A tyrosine sits at the end of a helix in this target, a NusB/RsmB/TIM44 domain-containing protein from Pseudomonadota, among a mix of greasy and charged side chains. Our binder is a 119-residue nanobody modelled against that patch. All structures and binding effects here are computed estimates that await experimental confirmation.

Target sequence: MINQYKGKNNPRVIVIQKLYGKFFNKDEIITFPKHRFKKFIKDIVNGTIERDDIINQEIKNHLNSDVNLKNLDKVFQVIIKSAIFEFLYKPKTSVKIIIKEYLNASNFFIEEAQTKYLNALLDKISKKLRNSNE

Starting nanobody: QVQLVESGGGLVQAGGSLRLSCAASGYTDDLIEMGWYRQAPGKERELVAGIIVGRDVTYYADSVKGRFTISRDNAKNTVYLQMNSLKPEDTAVYYCAASEGDTVKPSYWGQGTQVTVSS

Predicted complex (target, then binder):
């Protein structure tokens, strides 16, 4: 039951789609579908947009010079920005859950080899933004 | 319920400095961000600076970068805004704000403190 809704109803898949539209497809107005997690989706999408400057600041401060975000696929950039928002602003959600949920969502956008790279990158970022027991 | 109390506003000459304080009291465990907004006459309220609670991550509007510094005393739930090199354009009512839960939209506002920068 839950597994058959995993991709279509996954709230973070919707987050990624909305952010991609905002950042890369010139979407000016963002609408949200009826969803049991609509508030959660809206908060992450709007928060990521409204705090894009702090997210970019944290990327600059904490990713070393051998990772250039703009050279990554656009969907990769969206996933990283959304995950950073959750690391910073969703302290009640553990690092493990955030990473797991974005890796699950990423399966609808990227290949498995890219998912391993995404996992490594999110893990590295989380260690800069969260304490080890979070 | 959280209560925000600002202090430190006043009249200052251009080039001068002021330090604003905002003390948060009540149930503060769910605060995720604190910050300062300002509103000049005839203008919309705008974000000036913010700090993520418990992360010591700060950010600033472009217009104040390098001149203003936000900081937080975690033990007292008090946020400070050090304003240096003040300009007449900084004249506004400054509001402390705090966000709670799972949204960055402020849930709590202080009463505001007037900052007037004379030329």
């Amino acid at each position: 039951m839950i597994n058959q809704y995993k991709g279509k109803n996954n709230p973070r898949v919707i987050v990624i789609q909305k952010l991609y539209g905002k950042f890369f497809n010139k979407d000016e107005i963002i609408t949200f579908p009826k969803h049991r997690f609509k508030k959660f989706i809206k908060d992450i999408v709007n928060g990521t947009i409204e705090r894009d400057d702090i997210i970019n600041q944290e990327i600059k401060n904490h990713l070393n010079s051998d990772v250039n975000l703009k050279n990554l696929d656009k969907v990769f950039q969206v996933i990283i920005k959304s995950a950073i928002f959750e690391f910073l602003y969703k302290p009640k959600t553990s690092v493990k859950i955030i990473i797991k949920e974005y890796l699950n969502a990423s399966n609808f956008f990227i290949e498995e080899a890219q998912t391993k790279y995404l996992n490594a990158l999110l893990d590295k970022i989380s260690k800069k933004l969260r304490n080890s027991n979070e | 319920q959280v209560q925000l109390v600002e202090s430190g506003g006043g009249l200052v000459q251009a080039g001068g400095s002021l330090r604003l304080s905002c003390a948060a009291s009540g149930y503060t465990d769910d605060l995720i961000e604190m910050g300062w907004y300002r509103q000049a006459p005839g203008k919309e309220r705008e974000l000036v600076a913010g700090i993520i609670v418990g992360r010591d991550v700060t950010y600033y509007a472009d217009s104040v970068k390098g001149r203003f510094t936000i900081s937080r005393d975690n033990a007292k739930n008090t946020v400070y805004l050090q304003m240096n090199s003040l300009k007449p354009e900084d004249t506004a009512v400054y509001y402390c704000a705090a966000s709670e839960g799972d949204t960055v939209k402020p849930s709590y506002w202080g009463q505001g403190t007037q900052v007037t920068v004379s030329s």

Numbering runs sequentially along each chain, with no antibody scheme. At the start, the tyrosine, Y89, meets all three binder loops: E33 of CDR1, I52 of CDR2 and V104 of CDR3. Each round is compared with the baseline, the best design so far.

Problem: Before D30W, R55H and D102H go on the order sheet together, do they hurt predicted binding?

Solution: Yes, badly, so the baseline stays. Binder D30 grazes target K92, R55 forms a salt bridge with target E134, and D102 bridges to target K39 and K90. The variant removes all three charges and cannot be placed reliably, so no single substitution can be blamed.

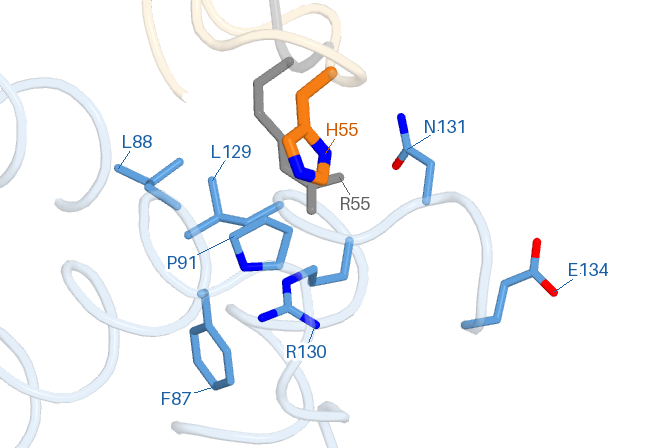
R55H near target L129, R130 and E134, with the old side chain gray, the new one orange and target residues blue. Each close-up shows one of several predicted models, with close polar atoms joined by dashes; a bond that most other predictions lack is treated as absent in the text.

Problem: Is the E33R variant predicted to bind more tightly than the baseline?

Solution: No, far less tightly, and it is dropped. Binder E33 pairs with target R51 while hydrogen-bonding to Y89 and resting against it. With arginine, no dependable pose emerges, plausibly because two positive charges now face each other.

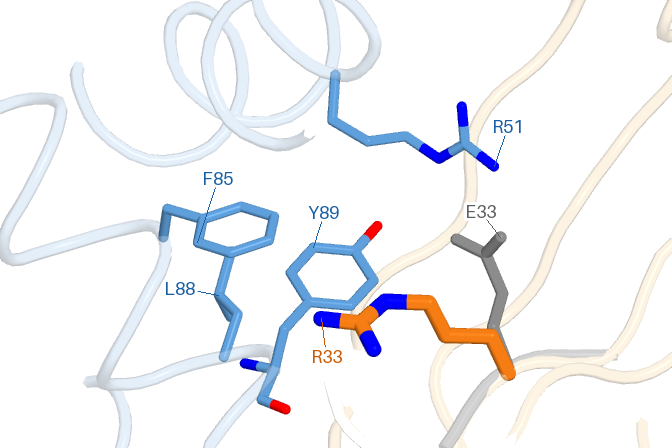
E33R laid onto the baseline pose, beside target R51, F85, L88 and Y89.

Problem: Would R55T, V57L and G101A together be likely to compromise the binder's hold?

Solution: Yes, the modelled hold weakens greatly, and none is kept. In the baseline, R55 pairs with target E134, V57 lies against target E58, and G101 has no lasting contact. The variant's placement is too uncertain for contacts to reveal the cause.

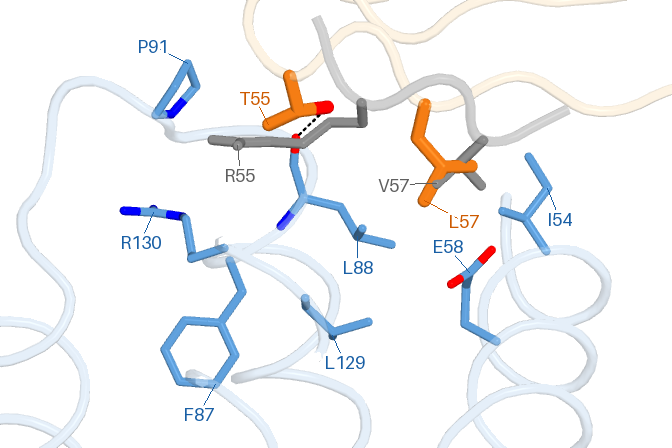
R55T and V57L among target residues including I54, E58, L88 and R130.

Problem: Would you expect D30E to help the binder engage the target?

Solution: No, predicted engagement is about the same, so D30 stays. The aspartate only brushes target K92, whereas glutamate, one carbon longer, forms a salt bridge with it. The cost of shedding water and ordering two flexible side chains may cancel the gain.

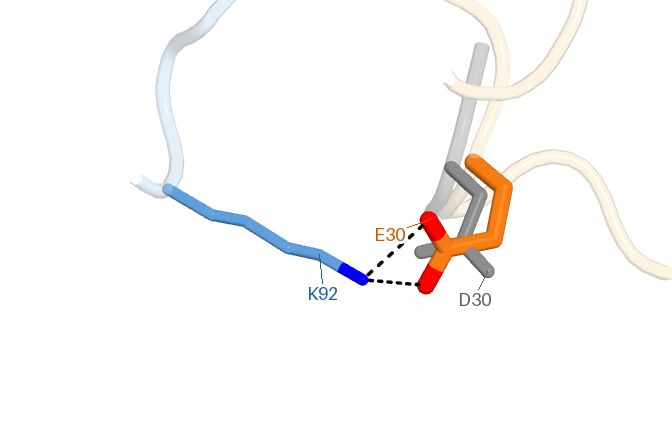
D30E beside target K92.

Problem: Before we order I32G, does it harm binding?

Solution: Yes, computed binding suffers greatly, and the baseline stands. Binder I32 makes only glancing contact with target Y89, yet the glycine variant finds no convincing pose. So light a contact does not explain the loss; perhaps the side chain supports the shape of CDR1, which glycine would loosen.

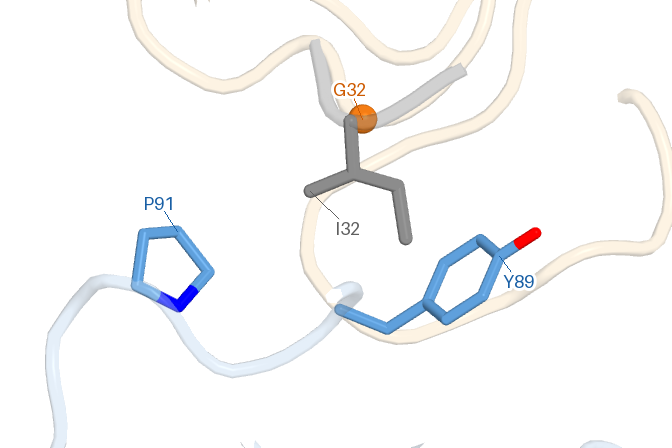
I32G near target Y89 and P91.

Problem: Does the D102Y variant bind more tightly than the baseline does?

Solution: No, it is predicted to bind less tightly and is set aside. Tyrosine keeps the backbone hydrogen bond and packing with target K90. It escapes the like charge of target D43 but forfeits the salt bridges to K39 and K90. The ring apparently offers too little in exchange, although that does not prove an acid is required.

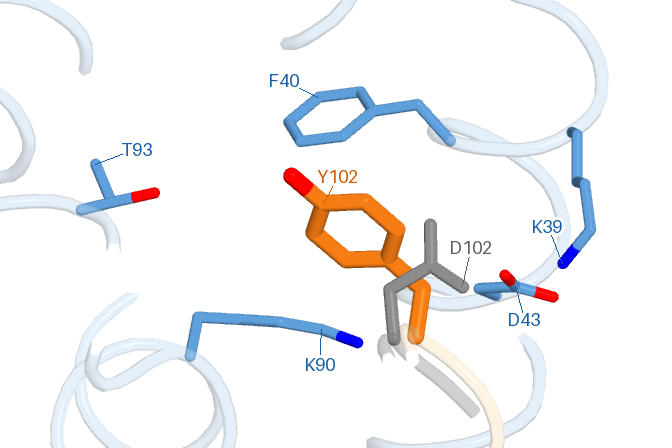
D102Y with target K39, F40, D43, K90 and T93.

Problem: Would combining D30E, E33W and R55M be likely to loosen the binder's grip?

Solution: Yes, the computed grip is much weaker, and we keep the baseline. No trustworthy pose remains. Tryptophan cannot reproduce the salt bridge from E33 to target R51, nor methionine the one from R55 to target E134. D30E is neutral alone and E33R is damaging, which makes E33W a suspect, but this round does not isolate it.

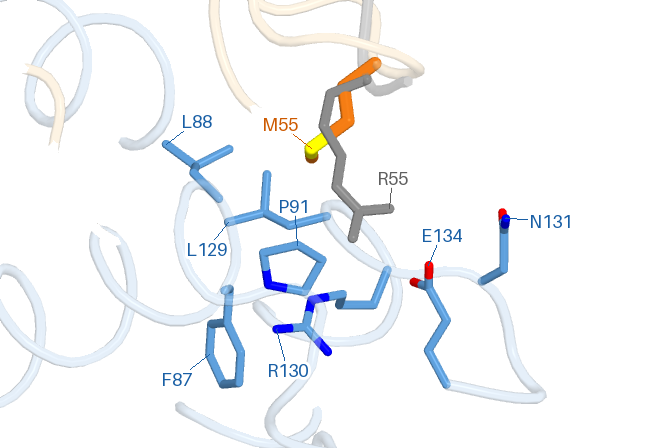
R55M laid onto the baseline pose, near target L129, R130 and E134.

Problem: Should I52T help the nanobody engage its target?

Solution: No, it is expected to hinder engagement severely, so I52 stays. The isoleucine nestles against target L88 and Y89, while the threonine variant has no reliable placement. Threonine is similarly branched but smaller and polar, and probably covers this hydrophobic patch poorly.

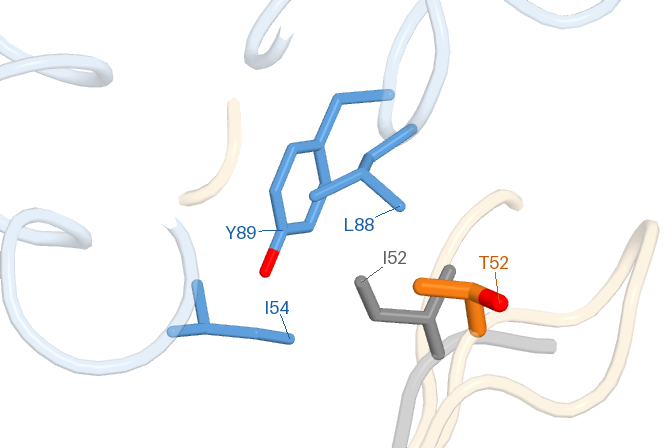
I52T facing target I54, L88 and Y89.

Problem: Suppose R55I, D102S and V104I are on the order sheet as one variant. Does binding suffer?

Solution: Yes, predicted binding falls steeply, and all three are discarded. Binder R55 and D102 lose the charges behind their salt bridges, and isoleucine adds bulk where V104 fits against target R51, F85 and Y89. Crowding is possible, but with three substitutions and no credible pose, the cause stays open.

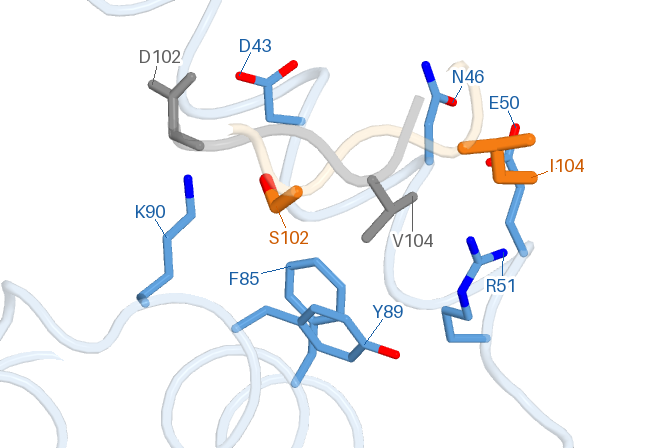
D102S and V104I laid onto the baseline pose, near target D43, R51, F85, Y89 and K90.

Problem: Is the G54K variant a tighter binder than the baseline?

Solution: Yes, it is predicted to bind more tightly and becomes the baseline. Binder G54 has no steady partner, whereas lysine lies against target P91. Elsewhere, binder I32 settles onto target Y89 and V104 reaches target G47. No salt bridge appears for the lysine, so the benefit may come from its hydrocarbon stem and a closer overall fit.

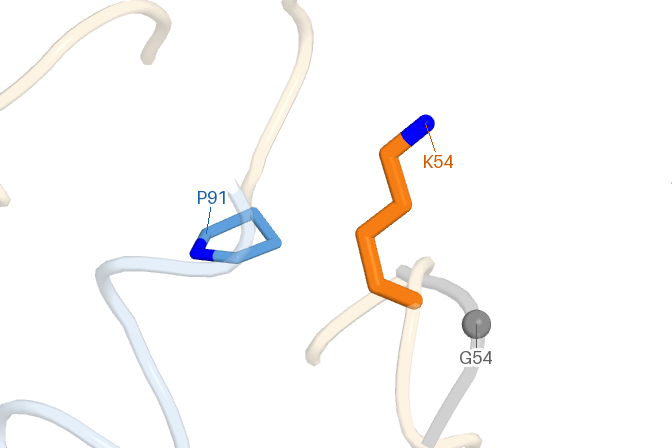
G54K beside target P91.

Problem: Would I32V, V57I and D102G together be likely to compromise the hold?

Solution: Unlikely; the modelled hold tightens, and all three join the baseline. Binder V32 keeps the packing on target Y89 and P91, and I57 keeps that on E58. G102 trades the aspartate's contacts with target K90 for a backbone-to-backbone hydrogen bond with Y89, while binder T58 loses its backbone hydrogen bond to target Q57. Glycine may let CDR3 sit more comfortably, but the credit belongs to the set.

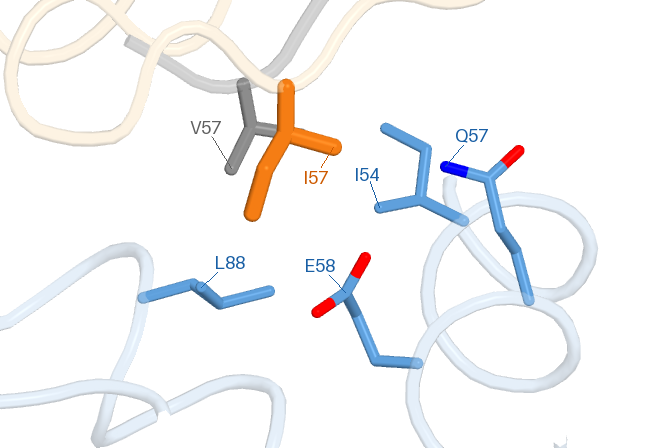
V57I with target I54, Q57, E58 and L88.

Problem: Would you expect the combination of D30N, I52V and V104S to aid engagement?

Solution: No, predicted engagement is far poorer, and the baseline is unchanged. By now, binder D30 forms a salt bridge with target K92, I52 touches target I54, L88 and Y89, and V104 sits among target G47, E50, R51, F85 and Y89. The variant cannot be positioned with confidence, plausibly because it gives up a charge and hydrophobic surface at once.

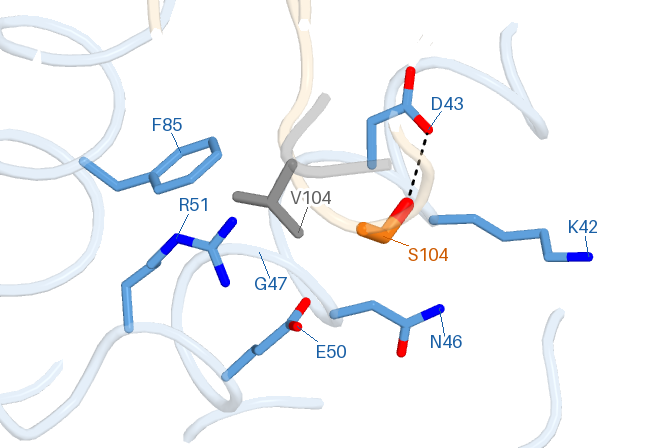
V104S among target residues including G47, E50, R51 and F85.

Problem: Before I52K goes on the order sheet, does it hurt binding?

Solution: Yes, the computed loss is large, and I52 stays. Lysine brings a charge to where isoleucine meets target I54, L88 and Y89, and no dependable pose results. Taken with I52T, this suggests that the patch needs a nonpolar partner.

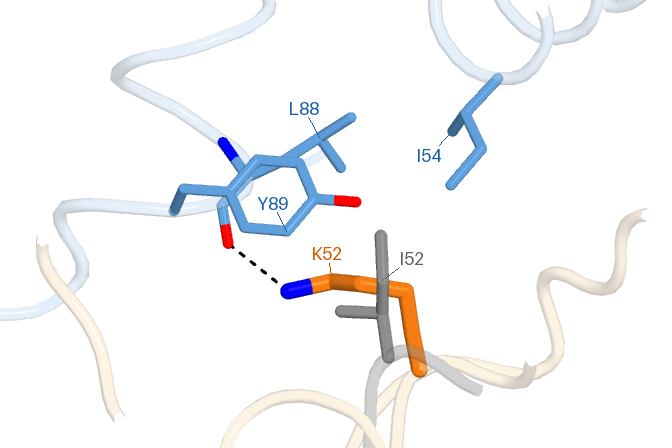
I52K facing target I54, L88 and Y89.

Problem: Does a variant with D29S, R55P and S107A bind more tightly than the baseline?

Solution: Yes, more tightly by prediction, and it becomes the baseline. Binder R55, which at this stage hydrogen-bonds to the backbone of target K128, gives way to a proline resting on L129. Binder positions 29 and 107 have no stable contact before or after, and V32 loses touch with target Y89. Proline may help by packing and by stiffening CDR2, though its companions could contribute indirectly.

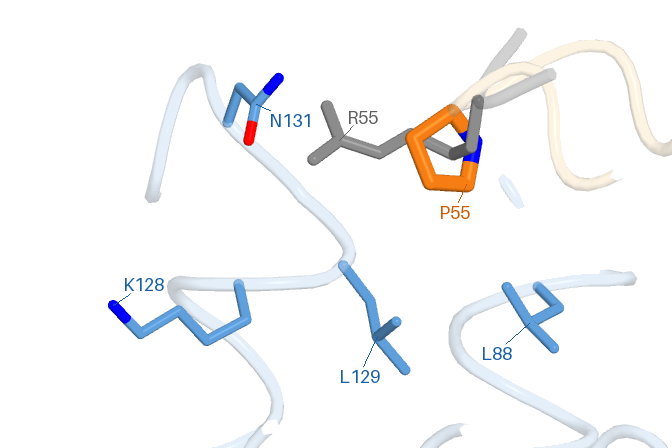
R55P near target L88, K128, L129 and N131.

Problem: Is E33D likely to weaken the hold on the target?

Solution: Unlikely; the predicted hold stays about the same, and the baseline keeps E33. Aspartate preserves the salt bridge to target R51 and the hydrogen bond and packing with Y89, while binder V32 regains contact with Y89. Charge seems to matter more here than length.

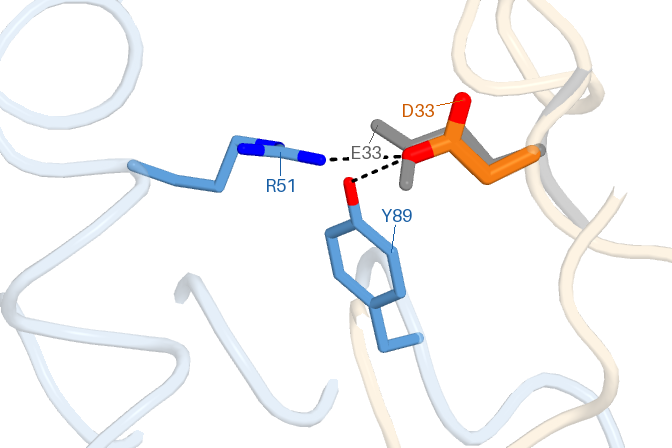
E33D with target R51 and Y89.

Problem: Would you expect Y59G to help the binder engage?

Solution: No, it is expected to hinder engagement, so Y59 stays. The tyrosine hydrogen-bonds to target R51 and leans on R51 and I54, whereas glycine merely skims I54. Binder I52 also parts from target I54, P55 leaves target L129, and binder D62 nears the like charge of target D53. Regained contacts from V32 to target Y89 and from T58 to target Q57 evidently do not compensate, suggesting that the ring helps seat CDR2.

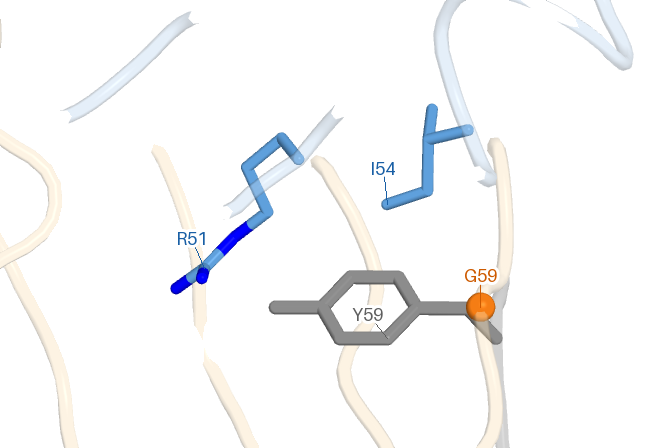
Y59G beside target R51 and I54.

The best design overall carries D29S, I32V, G54K, R55P, V57I, D102G and S107A. It is predicted to bind far better than the start, with a confidently modelled interface.

Final nanobody: QVQLVESGGGLVQAGGSLRLSCAASGYTSDLVEMGWYRQAPGKERELVAGIIVKPDITYYADSVKGRFTISRDNAKNTVYLQMNSLKPEDTAVYYCAASEGGTVKPAYWGQGTQVTVSS

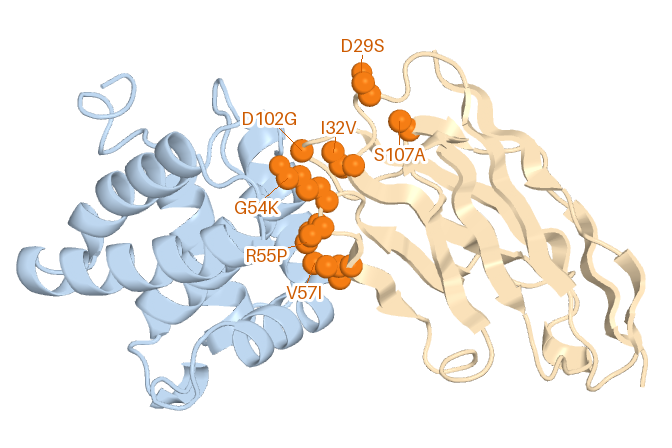
The whole final complex, with the target pale blue, the binder pale orange and side chains that differ from the start as orange spheres.

The predictions favor a binder that surrounds target Y89 and R51. That means an acid at binder position 33, either glutamate or aspartate, a nonpolar isoleucine at 52, and tyrosine at 59. Valine at 104 also meets both target residues, though it is never varied alone. Position 32 appears to need a side chain, such as isoleucine or valine, and either acid at 30 can pair with target K92.

Around that core, the predictions prefer lysine to glycine at 54, although its contact with target P91 is not evident in the final interface. They also favor designs with P55 against target L129, I57 against E58 and L88, and G102 bonded to the backbone of Y89, each supported only as part of a group. They argue against a positive charge at 33, a polar or charged residue at 52, glycine at 32 or 59, and a bulky tyrosine at 102.